# Reshaping a nanobody against a homing endonuclease

The target is a homing endonuclease, or possibly one domain of it: MLTQKELKSLLSYNADSGVFKWLVNKSISVKKGDVAGRKNKSNHITIMINGVRYQASHLAWLYVKGEMPSKAIDHINGIRSDNRIVNLREATLSQNAMNRIKAANNTSGYKGVSFHKQSGKWQASIKIDGKQKYLGLFSSPRQAHNAYVNAAKVIFGEFSRFC

The starting nanobody, numbered sequentially like the target: QVQLQESGGGLVQPGGSLRLSCAASGRTFSNDYMSWFRQAPGKEREFVAVAFPNGGGAFYADSVQGRFTVSRDDAKNTVYLQMNSLKPEDTAVYYCAIVPAGPSPPSYYYWGQGTQVTVSS

Co-folded model of the target and the binder:
């Protein structure tokens, strides 16, 4: 198990930037002073330490708090590559599910609602015979879902489920 | 009191045309979905067409695409269904429905009483 002491022997963490840098030469491609980590497909920064891949958010938590997080880590501003300690919080499982809704911009298991990153609002859409119909942007996922339900009542005749 | 009144149904030969109207009263519906459903004897009610509010266009069931045209006149609080190239399979009672759009909690539809369309040689 990686300890805070071991982490601090290998990496420095800048709380103002959220960036880790190597304190040691570990390989041909890992040199002292290099910025540590790579962005993955989910926009998380990950760092390989002794053959184990860690999220930089968990390492920032360990570095500052002295222990690994006991819950999932949530990025408060929604930017998964921003690992400043002030932008990190421990999250419940339901907060993680809500964060996935915020990050989704398709029908990934949540009926008709996705987060519209550019506006910071919740987008409602409905799929009709293979075509997506835009229903609007809303301040909350509940409002976006209501817009989806109202459209579904018209198009699919699902009013009996909502009475 | 919201009221919906359909009109324009009747008997027509295959290949003929009819135009249905649904006049709404009691409040303005310019921001709502205005739609048509139909129900043939012994069958479930099915979606026919919807006119989206605020210039959002229209959407049609596959069975009527290219033959039917839905339109709305928000100044008259009225939705229309132009039915061309009618087939015996189009025989049904046609209902208009108005459904609140947007983020409001789901509520009841407003339904008309229906108008009979019969396509028979």
């Amino acid at each position: 198990m990686l300890t805070q002491k071991e982490l601090k022997s290998l990496l420095s963490y800048n709380a103002d930037s959220g960036v880790f840098k190597w304190l040691v030469n570990k390989s041909i491609s890992v040199k002292k002073g290099d910025v540590a980590g790579r962005k993955n497909k989910s926009n998380h920064i990950t760092i390989m330490i002794n053959g184990v891949r860690y999220q930089a958010s968990h390492l920032a938590w360990l570095y500052v708090k002295g222990e690994m997080p006991s819950k999932a880590i949530d990025h408060i501003n929604g930017i998964r590559s921003d690992n400043r300690i002030v932008n990190l919080r421990e999250a419940t499982l339901s907060q993680n599910a809500m964060n996935r809704i915020k990050a989704a911009n398709n029908t990934s298991g949540y009926k008709g609602v996705s987060f519209h990153k550019q506006s910071g609002k919740w987008q409602a859409s409905i799929k009709i015979d293979g075509k997506q119909k835009y229903l609007g942007l809303f301040s909350s996922p509940r409002q976006a879902h209501n817009a989806y339900v109202n459209a579904a009542k018209v198009i699919f005749g699902e009013f009996s489920r909502f009475c | 009191q919201v009221q919906l009144q359909e009109s324009g149904g009747g008997l027509v030969q295959p290949g003929g045309s009819l135009r249905l109207s649904c006049a709404a009263s009691g409040r303005t519906f310019s921001n709502d979905y205005m739609s048509w459903f139909r129900q043939a004897p012994g069958k479930e009610r099915e979606f026919v067409a919807v006119a989206f509010p605020n210039g959002g266009g229209a959407f049609y069931a596959d069975s009527v695409q290219g033959r039917f045209t839905v339109s709305r006149d928000d100044a008259k609080n009225t939705v229309y269904l132009q039915m061309n190239s009618l087939k015996p399979e189009d025989t049904a009672v046609y209902y208009c429905a108005i459904v609140p759009a947007g983020p409001s909690p789901p509520s009841y539809y407003y339904w008309g009483q229906g108008t009979q369309v019969t396509v028979s040689s």

All structures and binding changes described here are computational predictions, not experimental observations.

## Trial 1

Changing the binder's Val99 to Leu and Gly102 to Ser, both in CDR3, gives a design that ranks worse than the start. Neither version has a reliable placement on the target, so contacts cannot explain the difference.

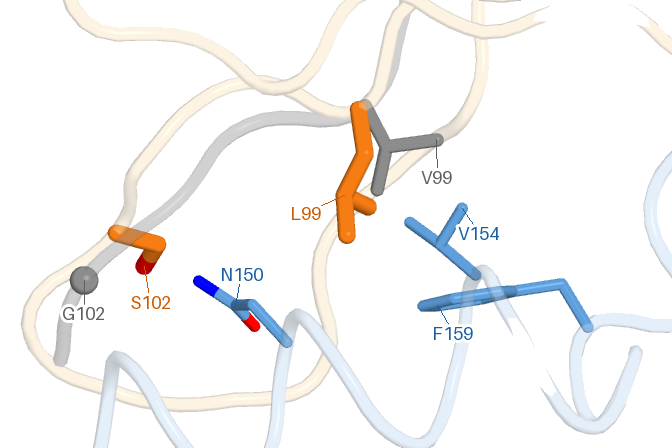
Val99 to Leu and Gly102 to Ser near target Asn150, Val154 and Phe159, with old side chains in gray, new ones in orange and target residues in blue. The close-ups each come from a single predicted structure, whose polar contacts are dashed; a bond that most other predictions lack is treated as absent in the text.

## Trial 2

Gly56 to Thr, in CDR2, is predicted to bind more weakly than the start. Threonine restricts a flexible backbone, but with the binding mode still uncertain, the cause is unknown.

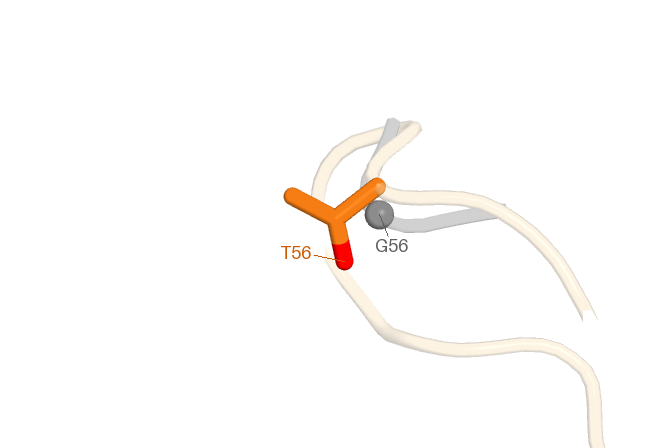
Gly56 to Thr, with no target residue close enough to draw.

## Trial 3

With Val99 to Ser and Tyr109 to Gly, predicted affinity is lower. Both substitutions strip hydrophobic surface from CDR3, though there is no dependable interface in which to trace the effect.

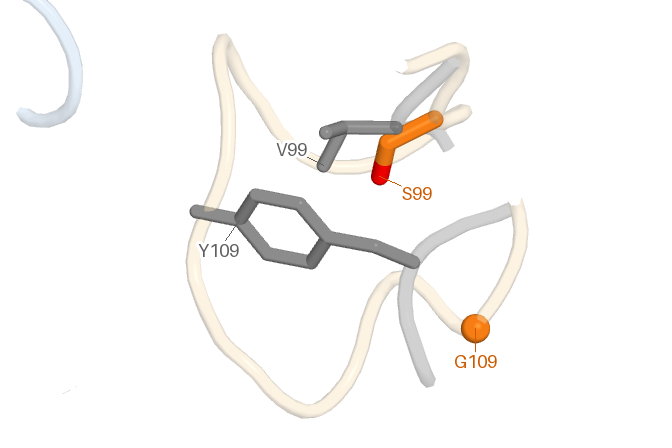
Val99 to Ser and Tyr109 to Gly, with no target residue within drawing range.

## Trial 4

Tyr33 to Glu in CDR1, together with Phe59 to Leu in CDR2, ranks worse. The pair removes aromatic rings and adds a charge, and the nanobody's position remains unresolved.

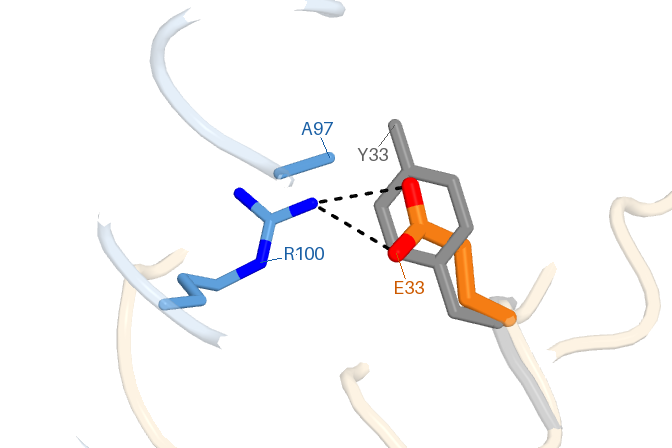
Tyr33 to Glu near target Ala97 and Arg100.

## Trial 5

Phe52 to Leu in CDR2 and Ala101 to Gly in CDR3 lower the predicted affinity. Both side chains shrink, but no trustworthy complex emerges to show why that matters. The starting design remains the current lead.

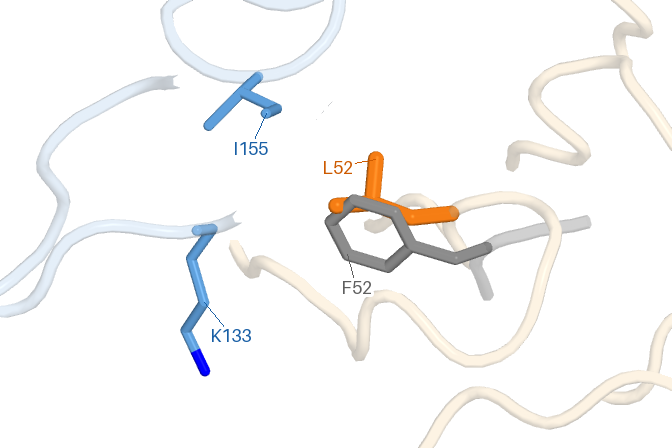
Phe52 to Leu beside target Lys133 and Ile155.

## Trial 6

Pro53 to Ser in CDR2, paired with Tyr109 to Phe in CDR3, ranks better and becomes the current lead. The nanobody now has a credible placement. Its Phe109 rests against the target's Lys153, Val154 and Phe159, while Ser53 just grazes target Leu135.

A ring without a hydroxyl plausibly suits this largely nonpolar patch, and losing proline may free CDR2 to adjust. Since the substitutions arrive together, neither can take the credit alone.

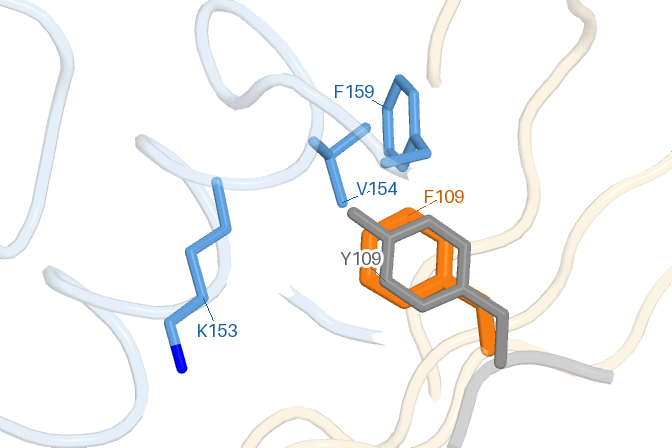
Tyr109 to Phe beside target Lys153, Val154 and Phe159.

## Trial 7

Tyr33 to Phe is predicted to bind more tightly and is carried forward. The tyrosine hydrogen-bonded to the backbone of target Ala147 and lay against Asn150 and Ala151. Phenylalanine gives up that bond and makes close nonpolar contact with all of these helix residues.

CDR2 also engages further: binder Asn54 bonds to the backbone of target Leu137, Gly57 pairs backbone to backbone with target Tyr134, and Phe59 meets target Lys133. Binder Val99 loosens from target Val154, but the binder's Glu44 is no longer near the like-charged Glu158 of the target. Removing the hydroxyl may let the whole nanobody seat better, outweighing the lost bond.

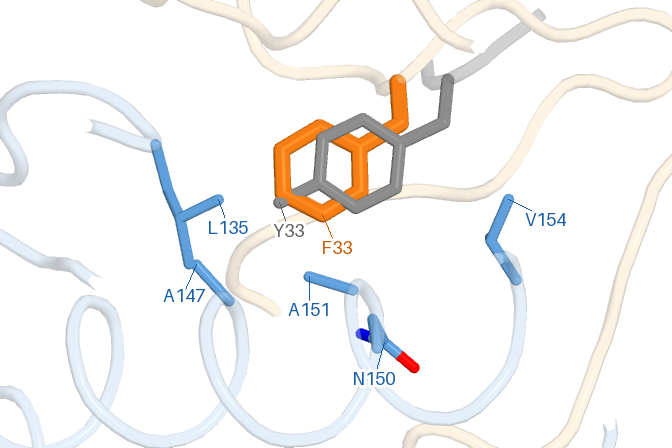
Tyr33 to Phe among target Leu135, Ala147, Asn150, Ala151 and Val154.

## Trial 8

Val99 to Ile ranks worse than the current lead. Valine only brushed target Val154, whereas isoleucine presses against it and Asn150, and binder Phe109 gains contact with target Phe159.

However, the binder's Phe37, Phe47 and Phe59 lose their contacts with the target's Val154, Ile155 and Lys133, respectively. The extra carbon may improve local packing while propping the surrounding surfaces apart.

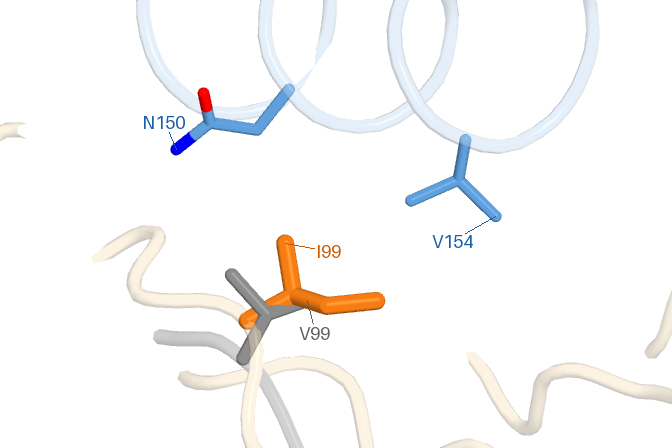
Val99 to Ile next to target Asn150 and Val154.

## Trial 9

With Ser53 to Tyr, predicted affinity is far lower. Serine sat lightly against target Leu135, Gly136 and Phe138, and with tyrosine the complex no longer has a reliable arrangement. A large, rigid ring probably cannot fit this close to the target's strand.

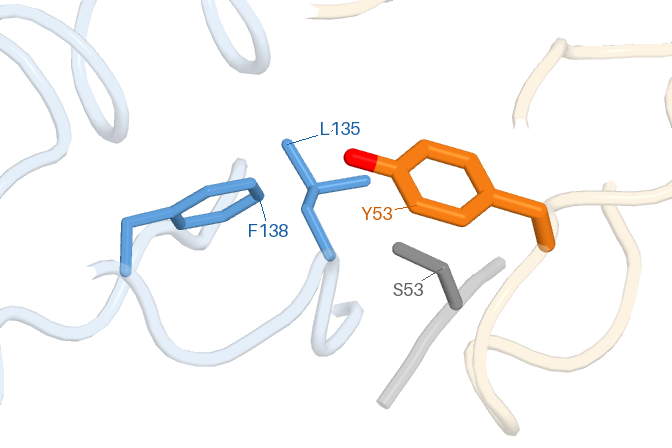
Ser53 to Tyr near target Leu135 and Phe138.

## Trial 10

Ser35 to Pro, in CDR1, is predicted to bind more weakly. Proline turns a faint touch on target Val154 into solid contact. Binder Val99 also reaches target Asn150, and the Pro103 backbone bonds to target Asn146.

In exchange, binder Asn54 and Pro100 lose hydrogen bonds to target Leu137 and Asn150, and Ala101 leaves target Phe138. Proline's constrained backbone may disturb the support for the neighboring loops.

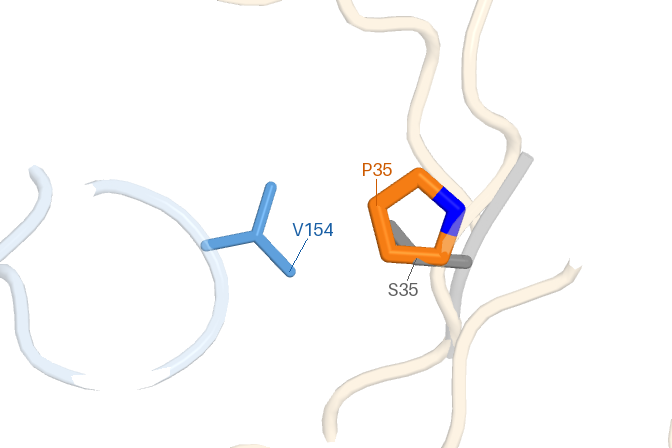
Ser35 to Pro beside target Val154.

## Trial 11

Gly57 to His with Phe59 to Gln ranks about the same, so the current lead stays. Histidine keeps glycine's backbone pairing with target Tyr134, adds a side-chain bond to that backbone, and leans on Lys133 and Tyr134. Glutamine retains phenylalanine's contacts with target Ile128 and Ile155 but hydrogen-bonds to Lys133 instead of lying against it.

Elsewhere, binder Val99 gains contact with target Val154, while Asn54 loses its bond to target Leu137. The gains and losses appear to cancel.

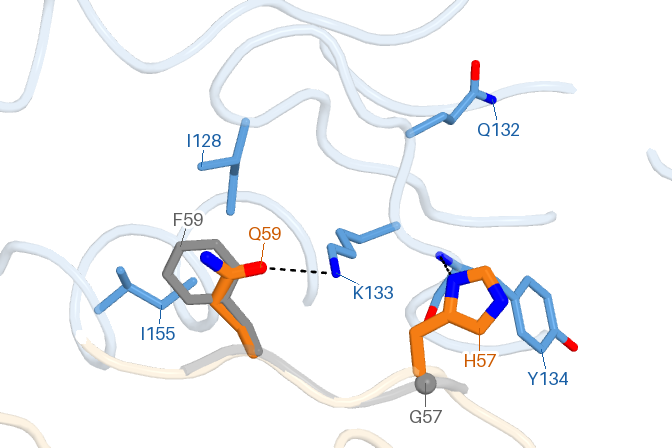
Gly57 to His and Phe59 to Gln near target Ile128, Gln132, Lys133, Tyr134 and Ile155.

## Trial 12

Gly57 to Ile ranks far worse. Glycine paired with the backbone of target Tyr134, but the isoleucine variant has no dependable placement at all. Histidine was accommodated here, albeit alongside another substitution, so size alone is an unlikely explanation. Isoleucine's branching next to the backbone may obstruct the pairing.

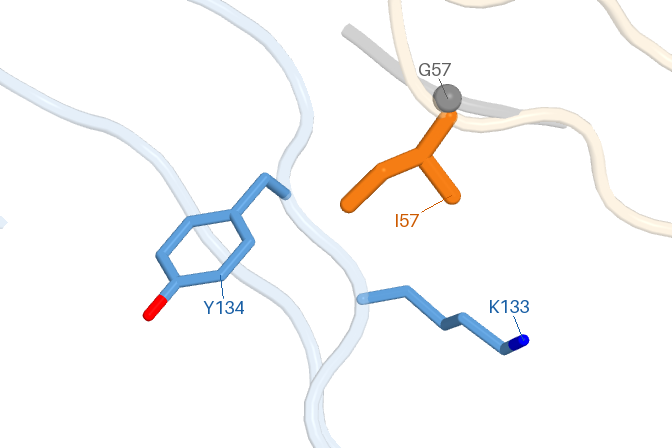
Gly57 to Ile beside target Lys133 and Tyr134.

## Trial 13

Ala101 to Asn raises the predicted affinity, making this the current lead. Alanine contacted target Phe138 and used its backbone to bond with Ala147 and Asn150. Asparagine lies against Phe138 and Ala147, bonds to Asn150 through its side chain, and bonds to Gln143 through its backbone.

The nanobody shifts, bringing its Val99 against target Asn150 and Val154 and letting Ser107 bond to target Asn146, although Val50 leaves target Val154. A neutral amide, which both donates and accepts hydrogen bonds, seems well matched to this amide-rich helix.

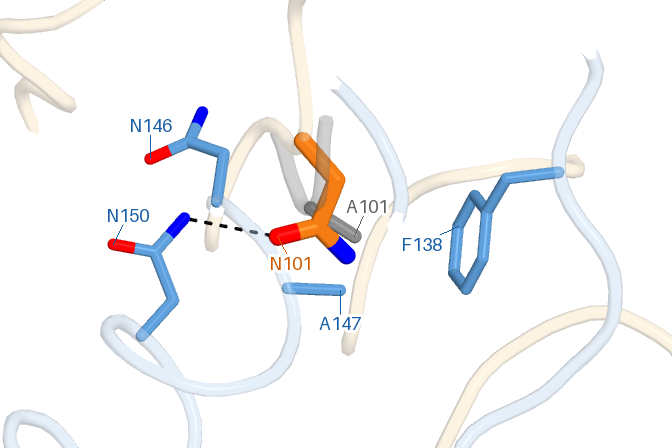
Ala101 to Asn among target Phe138, Asn146, Ala147 and Asn150.

## Trial 14

A design with Gly102 to Arg and Pro103 to Leu is predicted to bind more tightly and takes over as the current lead. The backbone hydrogen bond from position 102 moves from target Asn146 to Asn150. Where proline skimmed target Arg142 and Gln143, leucine settles against Asn146 and Val149.

The nanobody shifts again. Its Asn31 meets target Phe138, and Asn54 adds backbone pairing with target Leu137. Binder Asn101 releases target Ala147 and Asn150, and now bonds through its side chain to the Gln143 backbone. Leucine's nonpolar contact and a rearranged loop could both help, but their contributions cannot be separated. Nothing points to a role for arginine's charge.

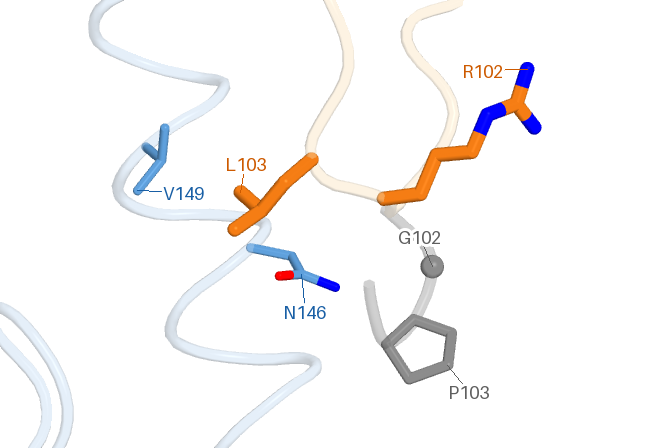
Gly102 to Arg and Pro103 to Leu, with target Asn146 and Val149.

## Trial 15

Asn101 to Asp is predicted to bind far more weakly. Asparagine lay against target Gln143 and hydrogen-bonded to its backbone and to Asn146. Aspartate makes only glancing contact with Asn146 and Asn150. Binder Asn31 also loses target Phe138, and Pro106 and Ser107 lose target Phe162.

The side chains are nearly identical in shape, but aspartate cannot donate a hydrogen bond to a backbone carbonyl, and its charge is costly to bury. That probably explains why it unsettles the interface.

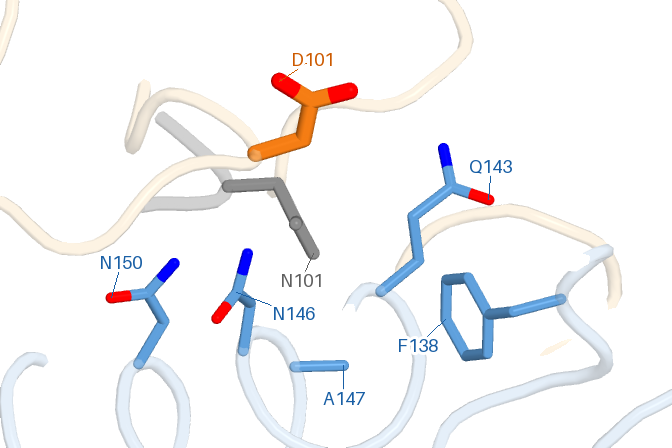
Asn101 to Asp near target Phe138, Gln143, Asn146, Ala147 and Asn150.

## Trial 16

Combining Ser53 to Arg with Pro106 to Ala in CDR3 gives a design that ranks worse. Arginine goes beyond serine's light touch, bonding to the backbones of target Leu135 and Leu137 and lying against Phe138, but it also approaches the positively charged Lys121. Alanine keeps proline's contact with target Phe159 and loses Phe162.

Binder Val50 regains target Val154, while Asn54 loses its bonds to target Leu137. Charge repulsion, a displaced Asn54 or reduced packing could each contribute.

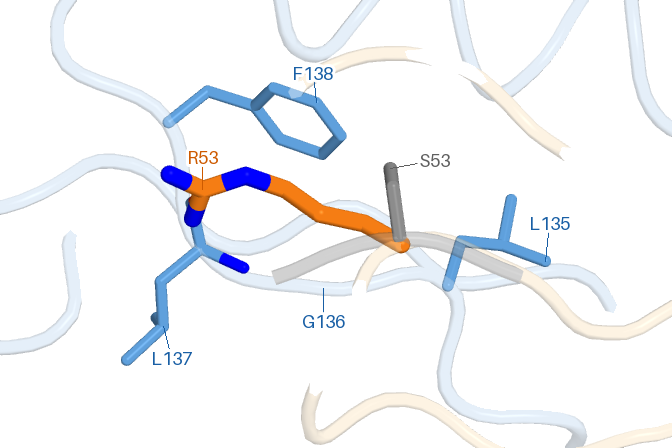
Ser53 to Arg along target Leu135, Gly136, Leu137 and Phe138.

## Trial 17

Predicted affinity is lower for Phe33 to Met with Gly56 to Pro. Methionine keeps the ring's contacts with target Asn150 and Ala151 but trades Ala147 for Val154. Glycine brushed target Tyr134, Leu135 and Gly136, whereas proline brushes only Tyr134.

The binder's Asn101 gains a backbone bond to target Asn146, but its Gly57, Asn31 and Val50 lose their links to target Tyr134, Phe138 and Ile155, respectively. Either the missing ring or a stiffer CDR2 could be responsible.

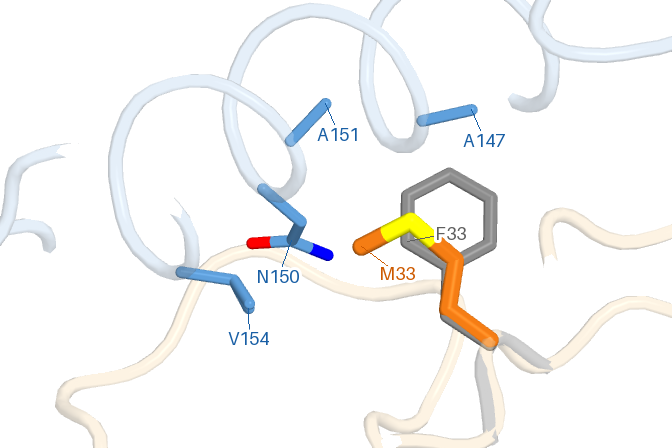
Phe33 to Met against target Ala147, Asn150, Ala151 and Val154.

## Trial 18

Asn31 to Thr in CDR1 with Gly55 to Pro in CDR2 ranks worse. Threonine preserves the contact with target Phe138, and proline sits more firmly on target Tyr134 than glycine did. Binder Phe52 and Ser53 also gain contact with target Ile155 and Phe138.

Yet binder Asn54 loses its hydrogen bonds to target Leu137. The adjacent proline may bend the loop out of register, though a contribution from threonine cannot be excluded.

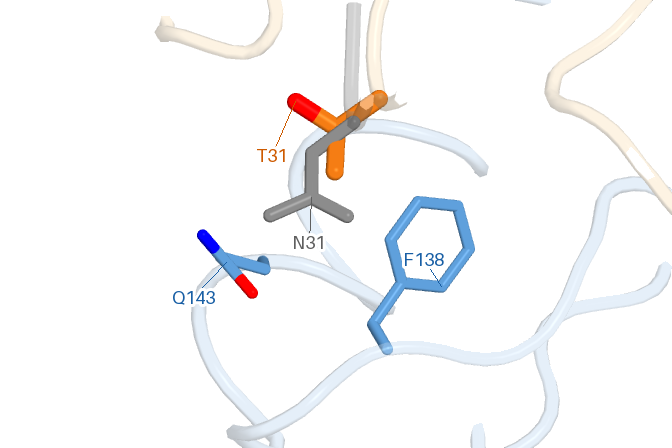
Asn31 to Thr near target Phe138 and Gln143.

## The resulting design

The best design is the one from trial 14, which ranks far better than the start and has a confidently predicted interface. It carries Tyr33 to Phe, Pro53 to Ser, Ala101 to Asn, Gly102 to Arg, Pro103 to Leu and Tyr109 to Phe.

Its sequence: QVQLQESGGGLVQPGGSLRLSCAASGRTFSNDFMSWFRQAPGKEREFVAVAFSNGGGAFYADSVQGRFTVSRDDAKNTVYLQMNSLKPEDTAVYYCAIVPNRLSPPSYFYWGQGTQVTVSS

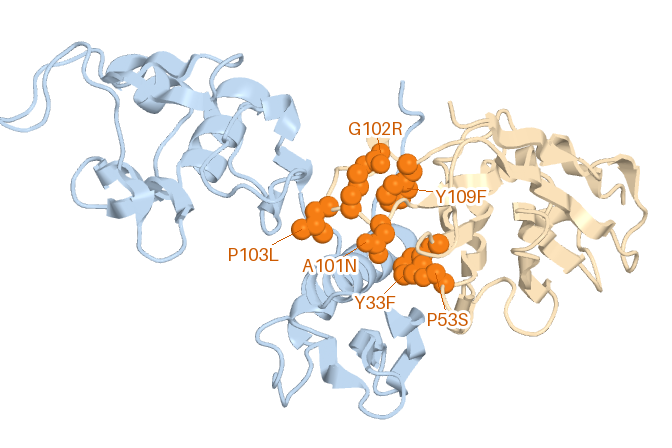
The final complex, with the target in pale blue, the binder in pale orange and the side chains that differ from the start as orange spheres.

## What this target wants from a binder

The predictions favor nonpolar coverage of the target's helix and the loop after it. Binder Phe33 covers target Ala147, Asn150 and Ala151, where it does better than tyrosine. Phe109, with framework residues Phe37, Phe47 and Trp111, covers the patch formed by target Val154, Ile155 and Phe159. Binder Leu103 rests on target Val149, and Pro106 reaches Phe162. At binder position 99, valine is preferred to the bulkier isoleucine.

The helix's polar residues call for hydrogen-bonding partners. The models favor a neutral amide at binder position 101, facing target Gln143 and Asn146, with the nearby CDR3 backbone bonding to target Asn150 and Lys153.

Along the target's strand, they favor a small residue at binder position 53 and a CDR2 that keeps Asn54 and Gly57 bonded to the backbones of target Leu137 and Tyr134.

The clearest things to avoid in the binder are aspartate at 101, tyrosine at 53 and isoleucine at 57. Proline at 35 is also disfavored, as are the pairs that place it at 55 or 56. Extra local contact tends not to improve predicted binding when it costs the strand's hydrogen bonds or the surrounding aromatic packing.